The target is RelE, the mRNA-degrading endonuclease toxin of the RelBE toxin-antitoxin system from Clostridia.

Target sequence: MYKILPLKKKIEKSIRELPPAYRNKLKDAFQEIETSPYYHPTGKISPFKGNLKHLGWHYDLSDNYRIHYEIDEATKEITITYIGPHPKYK

Starting minibinder sequence: MKAKIVKETKDNVVVEFTDDVTGKAIARVTFPNTDPKSVRLMIESAKQHFEQLAEEARAEAKKTGLSFEVVFQKLFPEVFKNPNNIPLLN

Folding the sequences together gives this model.
């Protein structure tokens, strides 16, 4: 069982700024990430690829919003690093 | 549960998951071919997920007298809606 570490202030601010529909989805999203951070049954979890692989993993709340996170496999700890709109372009 | 790599390209690893108890191949899942450690963790996590689903389907099949294939598809239709999955149970 993995555990999400306490959220940094920047992330807490990002949550308060989310549209309410996405904010309501976060509890379930975090639970899914803690249960299985490497695989999601409907495809919501993927690793970053190539030159972005240092960013870790992302969970897609929708086409437009996602959660980024990093995993410490030795300690089973997860750090949420970004919540917000899908970074776009390139 | 058995996980077998059935195709590997530069960008993708395709893994077939088979329930050892019933001998039924459930699905082929496509994973990003990122680094070897992440690929192993994704495969192992998916394997654990499919084992849980297969265990539930086997128990329900025993209880109802229906086939494993019918029960699995009835209980877990989301497996067949995931764009990364190719269903094999028919």
């Amino acid at each position: 069982m993995y555990k999400i570490l306490p959220l940094k202030k920047k992330i807490e601010k990002s949550i308060r700024e989310l549209p309410p529909a996405y904010r309501n989805k976060l509890k379930d999203a975090f639970q899914e990430i803690e249960t299985s951070p490497y695989y999601h049954p409907t495809g919501k979890i993927s690793p970053f690829k190539g030159n972005l692989k240092h960013l870790g993993w992302h969970y897609d709340l929708s086409d437009n919003y996602r959660i980024h996170y990093e995993i410490d496999e030795a300690t089973k700890e997860i750090t949420i690093t970004y919540i917000g709109p899908h970074p776009k372009y390139k | 549960m058995k996980a077998k790599i059935v195709k590997e390209t530069k960008d993708n690893v395709v893994v077939e998951f088979t329930d050892d108890v019933t001998g039924k191949a459930i699905a082929r899942v496509t994973f990003p071919n990122t680094d070897p450690k992440s690929v192993r963790l994704m495969i192992e996590s998916a394997k654990q997920h499919f084992e849980q689903l297969a265990e539930e389907a086997r128990a329900e099949a025993k209880k109802t007298g229906l086939s494993f294939e019918v029960v699995f598809q009835k209980l877990f239709p989301e497996v067949f809606k995931n764009p990364n999955n190719i269903p094999l149970l028919n």

All structures and changes in binding described here are computed predictions, not measurements.

What happens when the binder's first helix takes S45Q and H49T? S45 only grazes target S36, Y38 and Y39, while H49 rests against target Y39 and P41.

The design is predicted to bind better and becomes the current lead. Q45 lies against target S36 and Y38, hydrogen bonding to S36 and the Y38 backbone. The smaller T49 keeps both of histidine's partners, and binder N85 gains a hydrogen bond to the target's P41 backbone. Either mutation could be responsible.

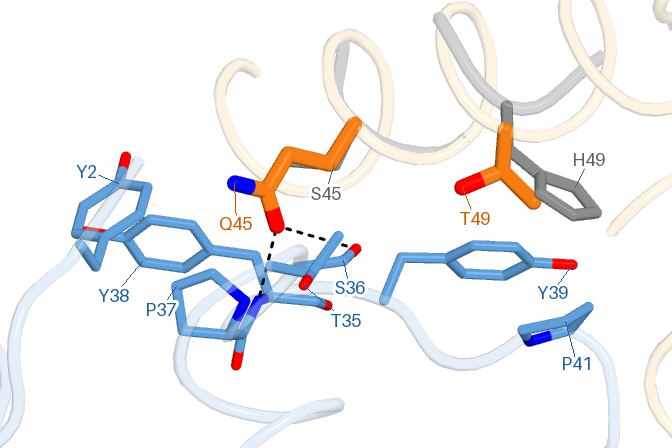
S45Q and H49T near target S36, Y38, Y39 and P41, with old side chains in gray, new ones in orange and target residues in blue. Only one of the repeated predictions is pictured each time, with dashes for its possible hydrogen bonds; the description keeps to bonds found in a majority of the models.

How does the current lead respond to F31L and Q45V? Binder F31, in the third strand, touches target Y39, and Q45 hydrogen bonds to target S36 and Y38.

Predicted binding is greatly reduced. The complex cannot be modelled reliably, so the new contacts are unknown. Leucine gives up an aromatic ring, and valine has no side-chain hydrogen bonds and is less suited to a helix, but their effects cannot be separated.

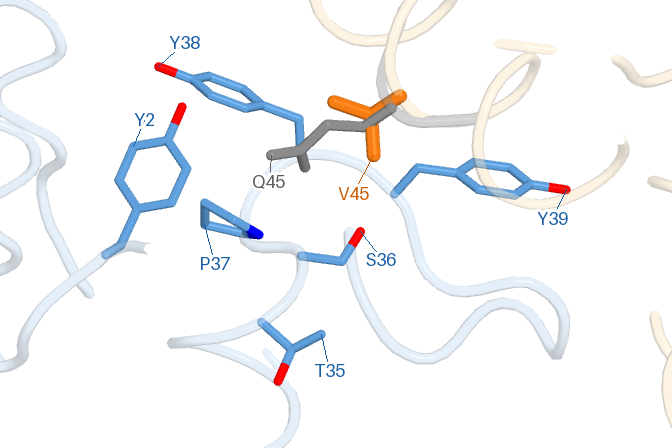
Q45V beside target S36, Y38 and Y39.

Can isoleucine stand in for methionine in M42I? From the binder's first helix, M42 reaches target Y38, P47 and W57.

This design scores far below the current lead. I42 retains only target W57. Both side chains are hydrophobic, so shape is the likely explanation: long, flexible methionine can extend between target residues that a shorter, branched side chain cannot span.

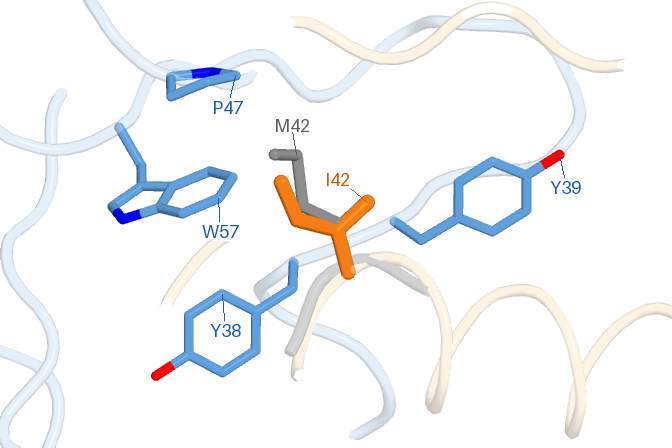
M42I among target Y38, Y39, P47 and W57.

What does A46L do one helical turn further along? Binder A46 sets its methyl group against target Y39.

Predicted affinity decreases sharply, and no dependable binding arrangement emerges. The helix probably lies so close to the tyrosine that leucine has no room.

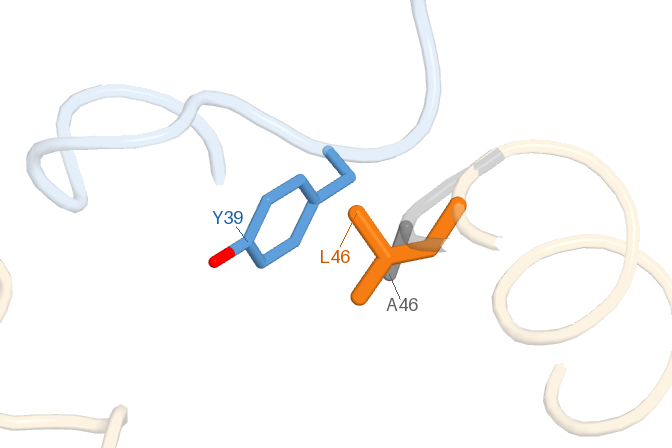
A46L next to target Y39.

How do L41W, E78D and N82Y fare together? Binder L41, in the first helix, contacts target Y38 and E73, and E78, in the third, brushes target T42. The binder's loop residue N82 touches T42 and hydrogen bonds to the target's P41 backbone.

The result is a much poorer predicted binder whose placement on the target is uncertain. Either large ring could crowd the interface, and tyrosine is unlikely to reproduce asparagine's hydrogen bond. No single mutation can be blamed.

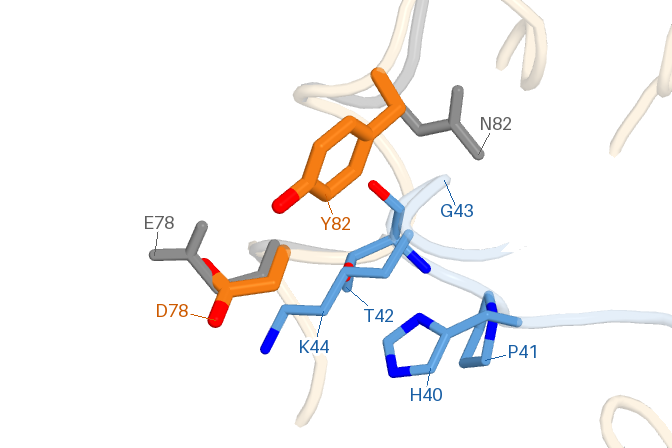
N82Y and E78D near target P41 and T42, with the variant laid onto the earlier design's pose.

What follows from T34I, in the loop before the binder's first helix? T34 sits against target P47.

Predicted binding is improved, and this design becomes the current lead. I34 keeps the P47 contact, and its backbone forms a hydrogen bond to target K53. Replacing a hydroxyl with hydrocarbon plausibly suits the nonpolar proline ring. The new bond may reflect a small shift of the loop, since the isoleucine side chain cannot make one itself.

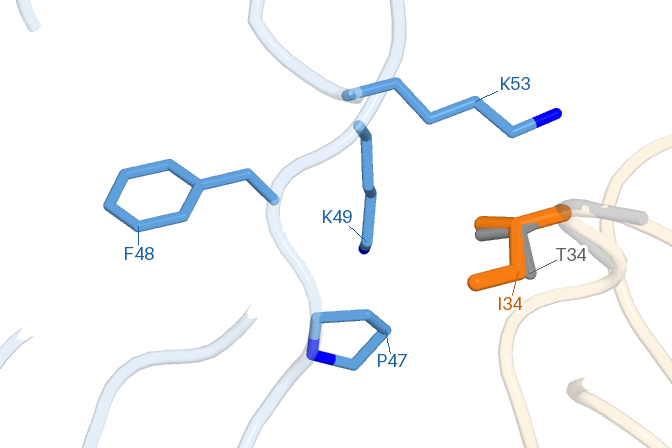
T34I beside target P47, K49 and K53.

What if Q45S restores the original serine? Binder Q45 lies along target S36 and Y38, with hydrogen bonds to S36 and the Y38 backbone.

Predicted binding is essentially unchanged, and the current lead keeps Q45. S45 still touches target Y38 but makes neither bond. Elsewhere, binder V29 meets target Y39 and binder N85 hydrogen bonds to it. These gains may compensate, or glutamine's bonds may be worth little more than bonds to water. This hints that H49T mattered more in the first design.

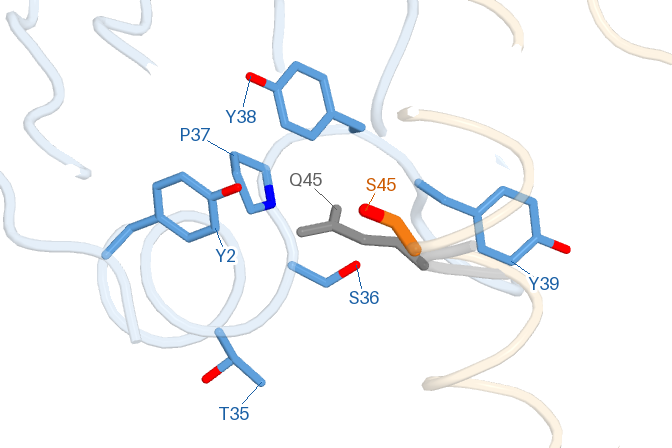
Q45S beside target S36, Y38 and Y39.

Where do T49F and F50Y leave the design? In the binder's first helix, T49 contacts target Y39 and P41, and F50 also leans on Y39.

It is predicted to bind worse. F49 keeps both partners, but Y50 hardly reaches target Y39, and binder N85 loses its bond to the target's P41 backbone. That bond was also absent with histidine at binder position 49, so a ring there may disturb it, though the added hydroxyl of Y50 could contribute.

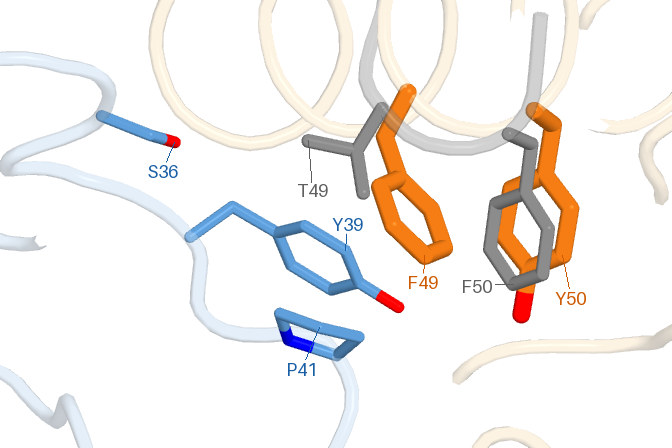
T49F and F50Y near target S36, Y39 and P41.

What is the combined effect of S38T, Q45S and Q73L? In the binder's first helix, S38 skims target W57 and Q45 hydrogen bonds to target S36 and Y38. Binder Q73, in the second helix, has no lasting contact with the target.

Predicted affinity increases, and all three mutations pass into the current lead. T38 now rests on target W57, S45 touches target Y38, and L73 stays clear of the interface. Binder N85 gains a hydrogen bond to target Y39, while binder I34 trades its backbone bond to target K53 for a packing contact. Since Q45S alone was neutral, threonine's extra methyl against the tryptophan is a plausible source of the gain, but an indirect effect of L73 remains possible.

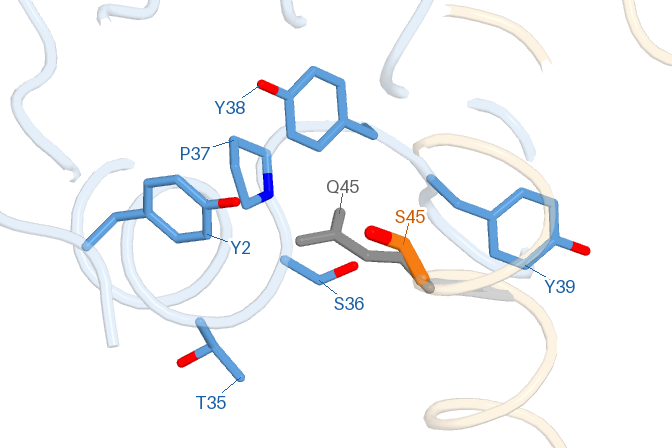
Q45S near target S36, Y38 and Y39.

What comes of pairing A46H with V79L? Binder A46 faces target Y39, while V79, in the third helix, lightly touches target P41 and T42.

The design is predicted to bind far worse, with no trustworthy model of the complex. Histidine may be too bulky beside the tyrosine, as leucine appeared to be, although V79L could add its own penalty.

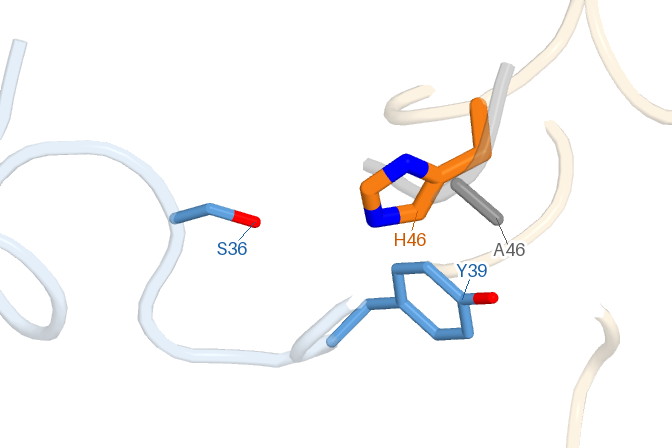
A46H near target S36 and Y39.

Do V70E and V71A alter predicted binding? Both valines belong to the binder's second helix, and neither consistently touches the target.

The design scores about level with the current lead, which stays as it is. E70 and A71 also remain off the interface, which probably explains why adding a charge and trimming a side chain matter so little.

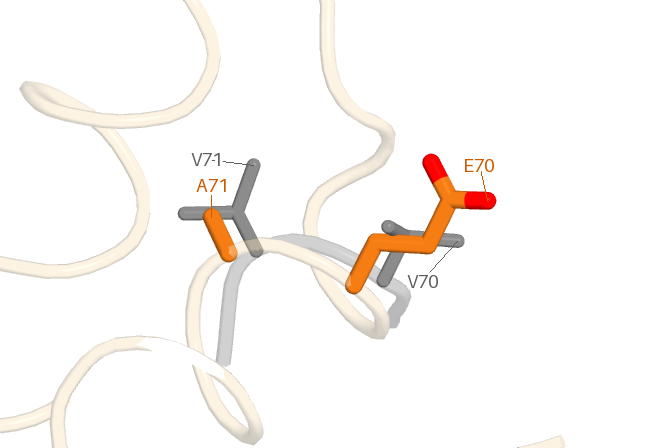
V70E and V71A, with no target residue close enough to be drawn.

How does the set I34V, L41V and L53F compare? Binder I34 contacts target P47 and K53, binder L41 contacts target Y38 and E73, and binder L53, in the first helix, just reaches target P41.

It gives a poorer predicted binder. V34 keeps target P47 and exchanges K53 for K49, while V41 retains only target Y38. F53 settles against target P41, and binder T38 gains target P47. However, binder M42 loses target Y38, and binder F50 and N85 both lose target Y39. The new contacts apparently do not make up for a looser hold on the two tyrosines.

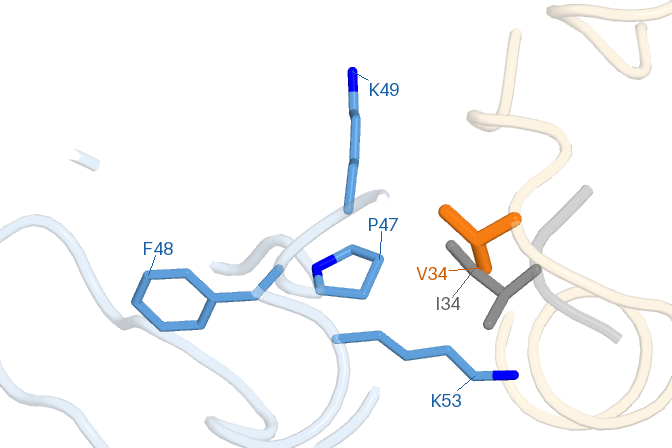
I34V beside target P47, K49 and K53.

What about F31W, P32A and E78D? In the binder's third strand, F31 meets target Y39 and P32 lies against target P47 and K49. Binder E78 has only a glancing contact with target T42.

Predicted binding is reduced. W31 still touches target Y39 and D78 still grazes target T42, but A32 swaps proline's packing for a backbone hydrogen bond to target K49. Binder I34 also loses target K53, and binder M42 loses target Y38. Removing the rigid proline may loosen this region, or the larger tryptophan may displace it.

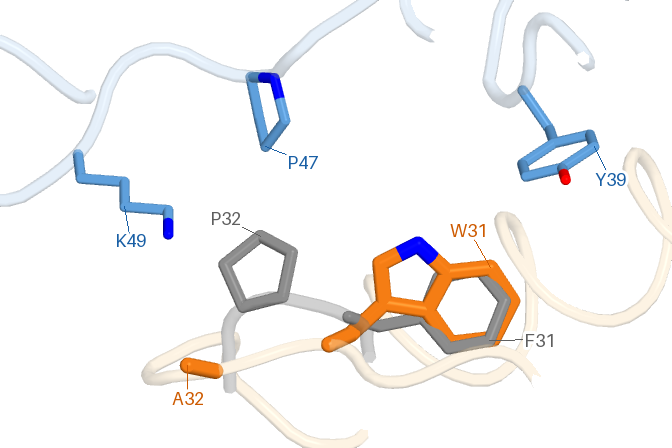
P32A and F31W near target Y39, P47 and K49.

What does V71A do by itself? Binder V71 sits in the second helix without a persistent target partner.

Predicted affinity stays about the same, and the mutation is not kept. A71 makes no regular contact either, consistent with this position contributing little to the interface.

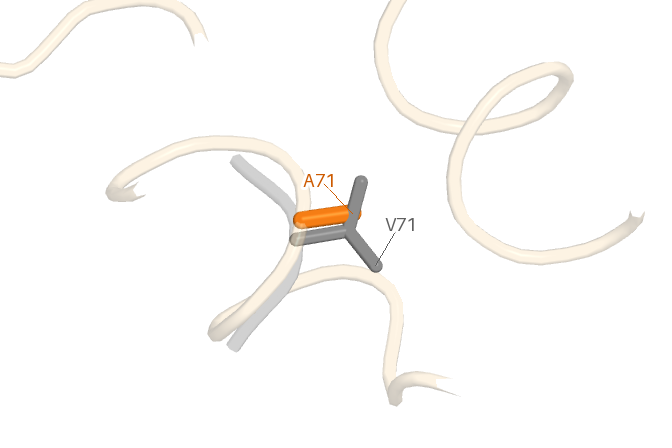
V71A, with no target residue near enough to be drawn.

How does removing a negative charge through E56Q play out? Binder E56 lies in the first helix and does not reliably meet the target.

Predicted binding is about unchanged, so the current lead retains glutamate. Q56 likewise finds no stable partner, suggesting that the charge is too far from the target to matter much.

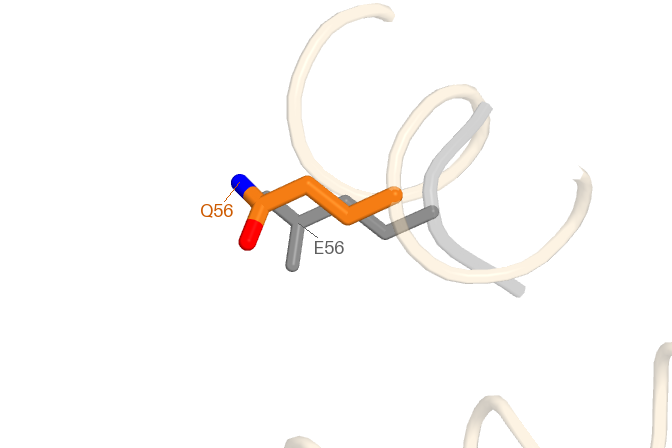
E56Q, with no target residue close enough to appear.

What difference does one hydroxyl make in A46S? Binder A46 presses against target Y39.

The design scores below the current lead. S46 keeps the same partner, so the contacts alone do not explain the drop. Serine is slightly larger, more polar and less favorable in a helix, any of which could be costly in a snug site against an aromatic ring.

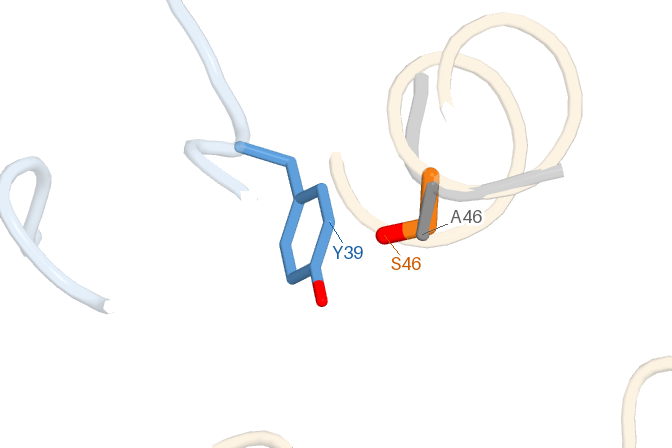
A46S against target Y39.

How do F31W, A46V and N82H behave in combination? Binder F31 and A46 both contact target Y39, while binder N82 touches target T42 and hydrogen bonds to the target's P41 backbone.

Predicted affinity decreases steeply, and the binder cannot be placed with confidence. W31 allowed a modelled interface earlier, which casts more suspicion on the other two mutations. Valine may overfill the alanine site and histidine may disrupt the backbone bond, but neither is tested alone.

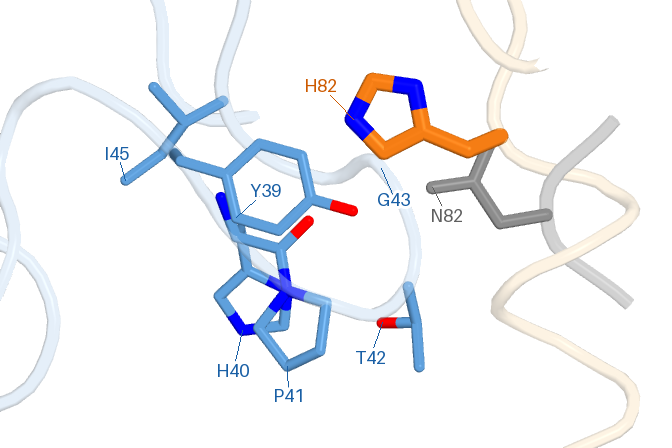
N82H near target Y39, P41 and T42.

What happens with L41V on its own? Binder L41 extends from the first helix to target Y38 and E73.

The design is predicted to bind worse. V41 keeps target Y38 but falls short of E73, and neighboring binder M42 loses its contact with target Y38. Both losses also occurred in the earlier design containing L41V, suggesting that leucine's length supplies a contact and helps seat the helix.

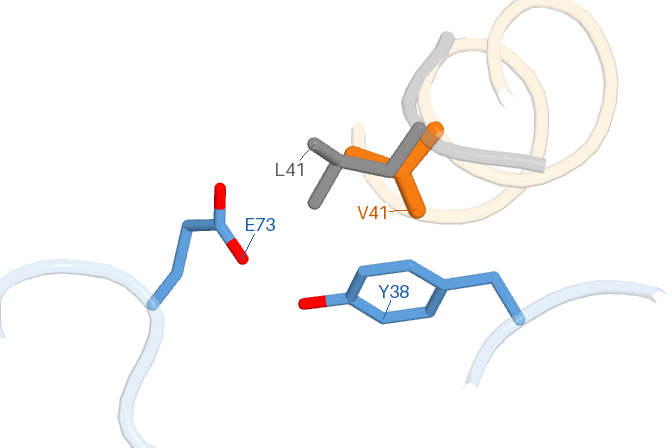
L41V beside target Y38 and E73.

The best design overall is the one produced by S38T, Q45S and Q73L. It differs from the start by T34I, S38T, H49T and Q73L, with binder position 45 back to serine. It is a far better predicted binder than the starting design, and its interface is modelled with confidence.

Final sequence: MKAKIVKETKDNVVVEFTDDVTGKAIARVTFPNIDPKTVRLMIESAKQTFEQLAEEARAEAKKTGLSFEVVFLKLFPEVFKNPNNIPLLN

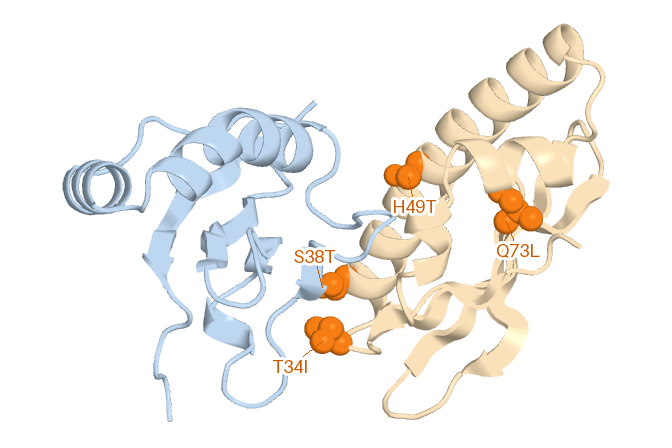
The whole final complex, with the target in pale blue, the binder in pale orange and side chains that differ from the start as orange spheres.

For this target, the predictions favor a close, largely nonpolar fit around its Y38 and Y39. Target Y39 is surrounded by binder V29, F31, A46, T49 and F50, with alanine preferred at 46 and compact threonine apparently suiting 49. Target Y38 is best served by leucine at binder position 41 and flexible methionine at 42, while serine and glutamine do about equally well at 45. Target W57 is met by binder M42 and T38, and target P47 by binder P32 and I34, where isoleucine is favored over threonine. The polar anchors are binder N82 and N85, whose amides hydrogen bond to the target's P41 backbone and, for N85, to target Y39.

The predictions argue against anything larger or more polar than alanine at binder position 46, and against shorter, branched side chains at 41 and 42. Replacing binder F31, P32 or N82, or introducing F49 with Y50, also looks unfavorable, though that evidence comes only from combined mutations. The changes tried at binder positions 56, 70 and 71, away from the interface, leave predicted binding much as it was.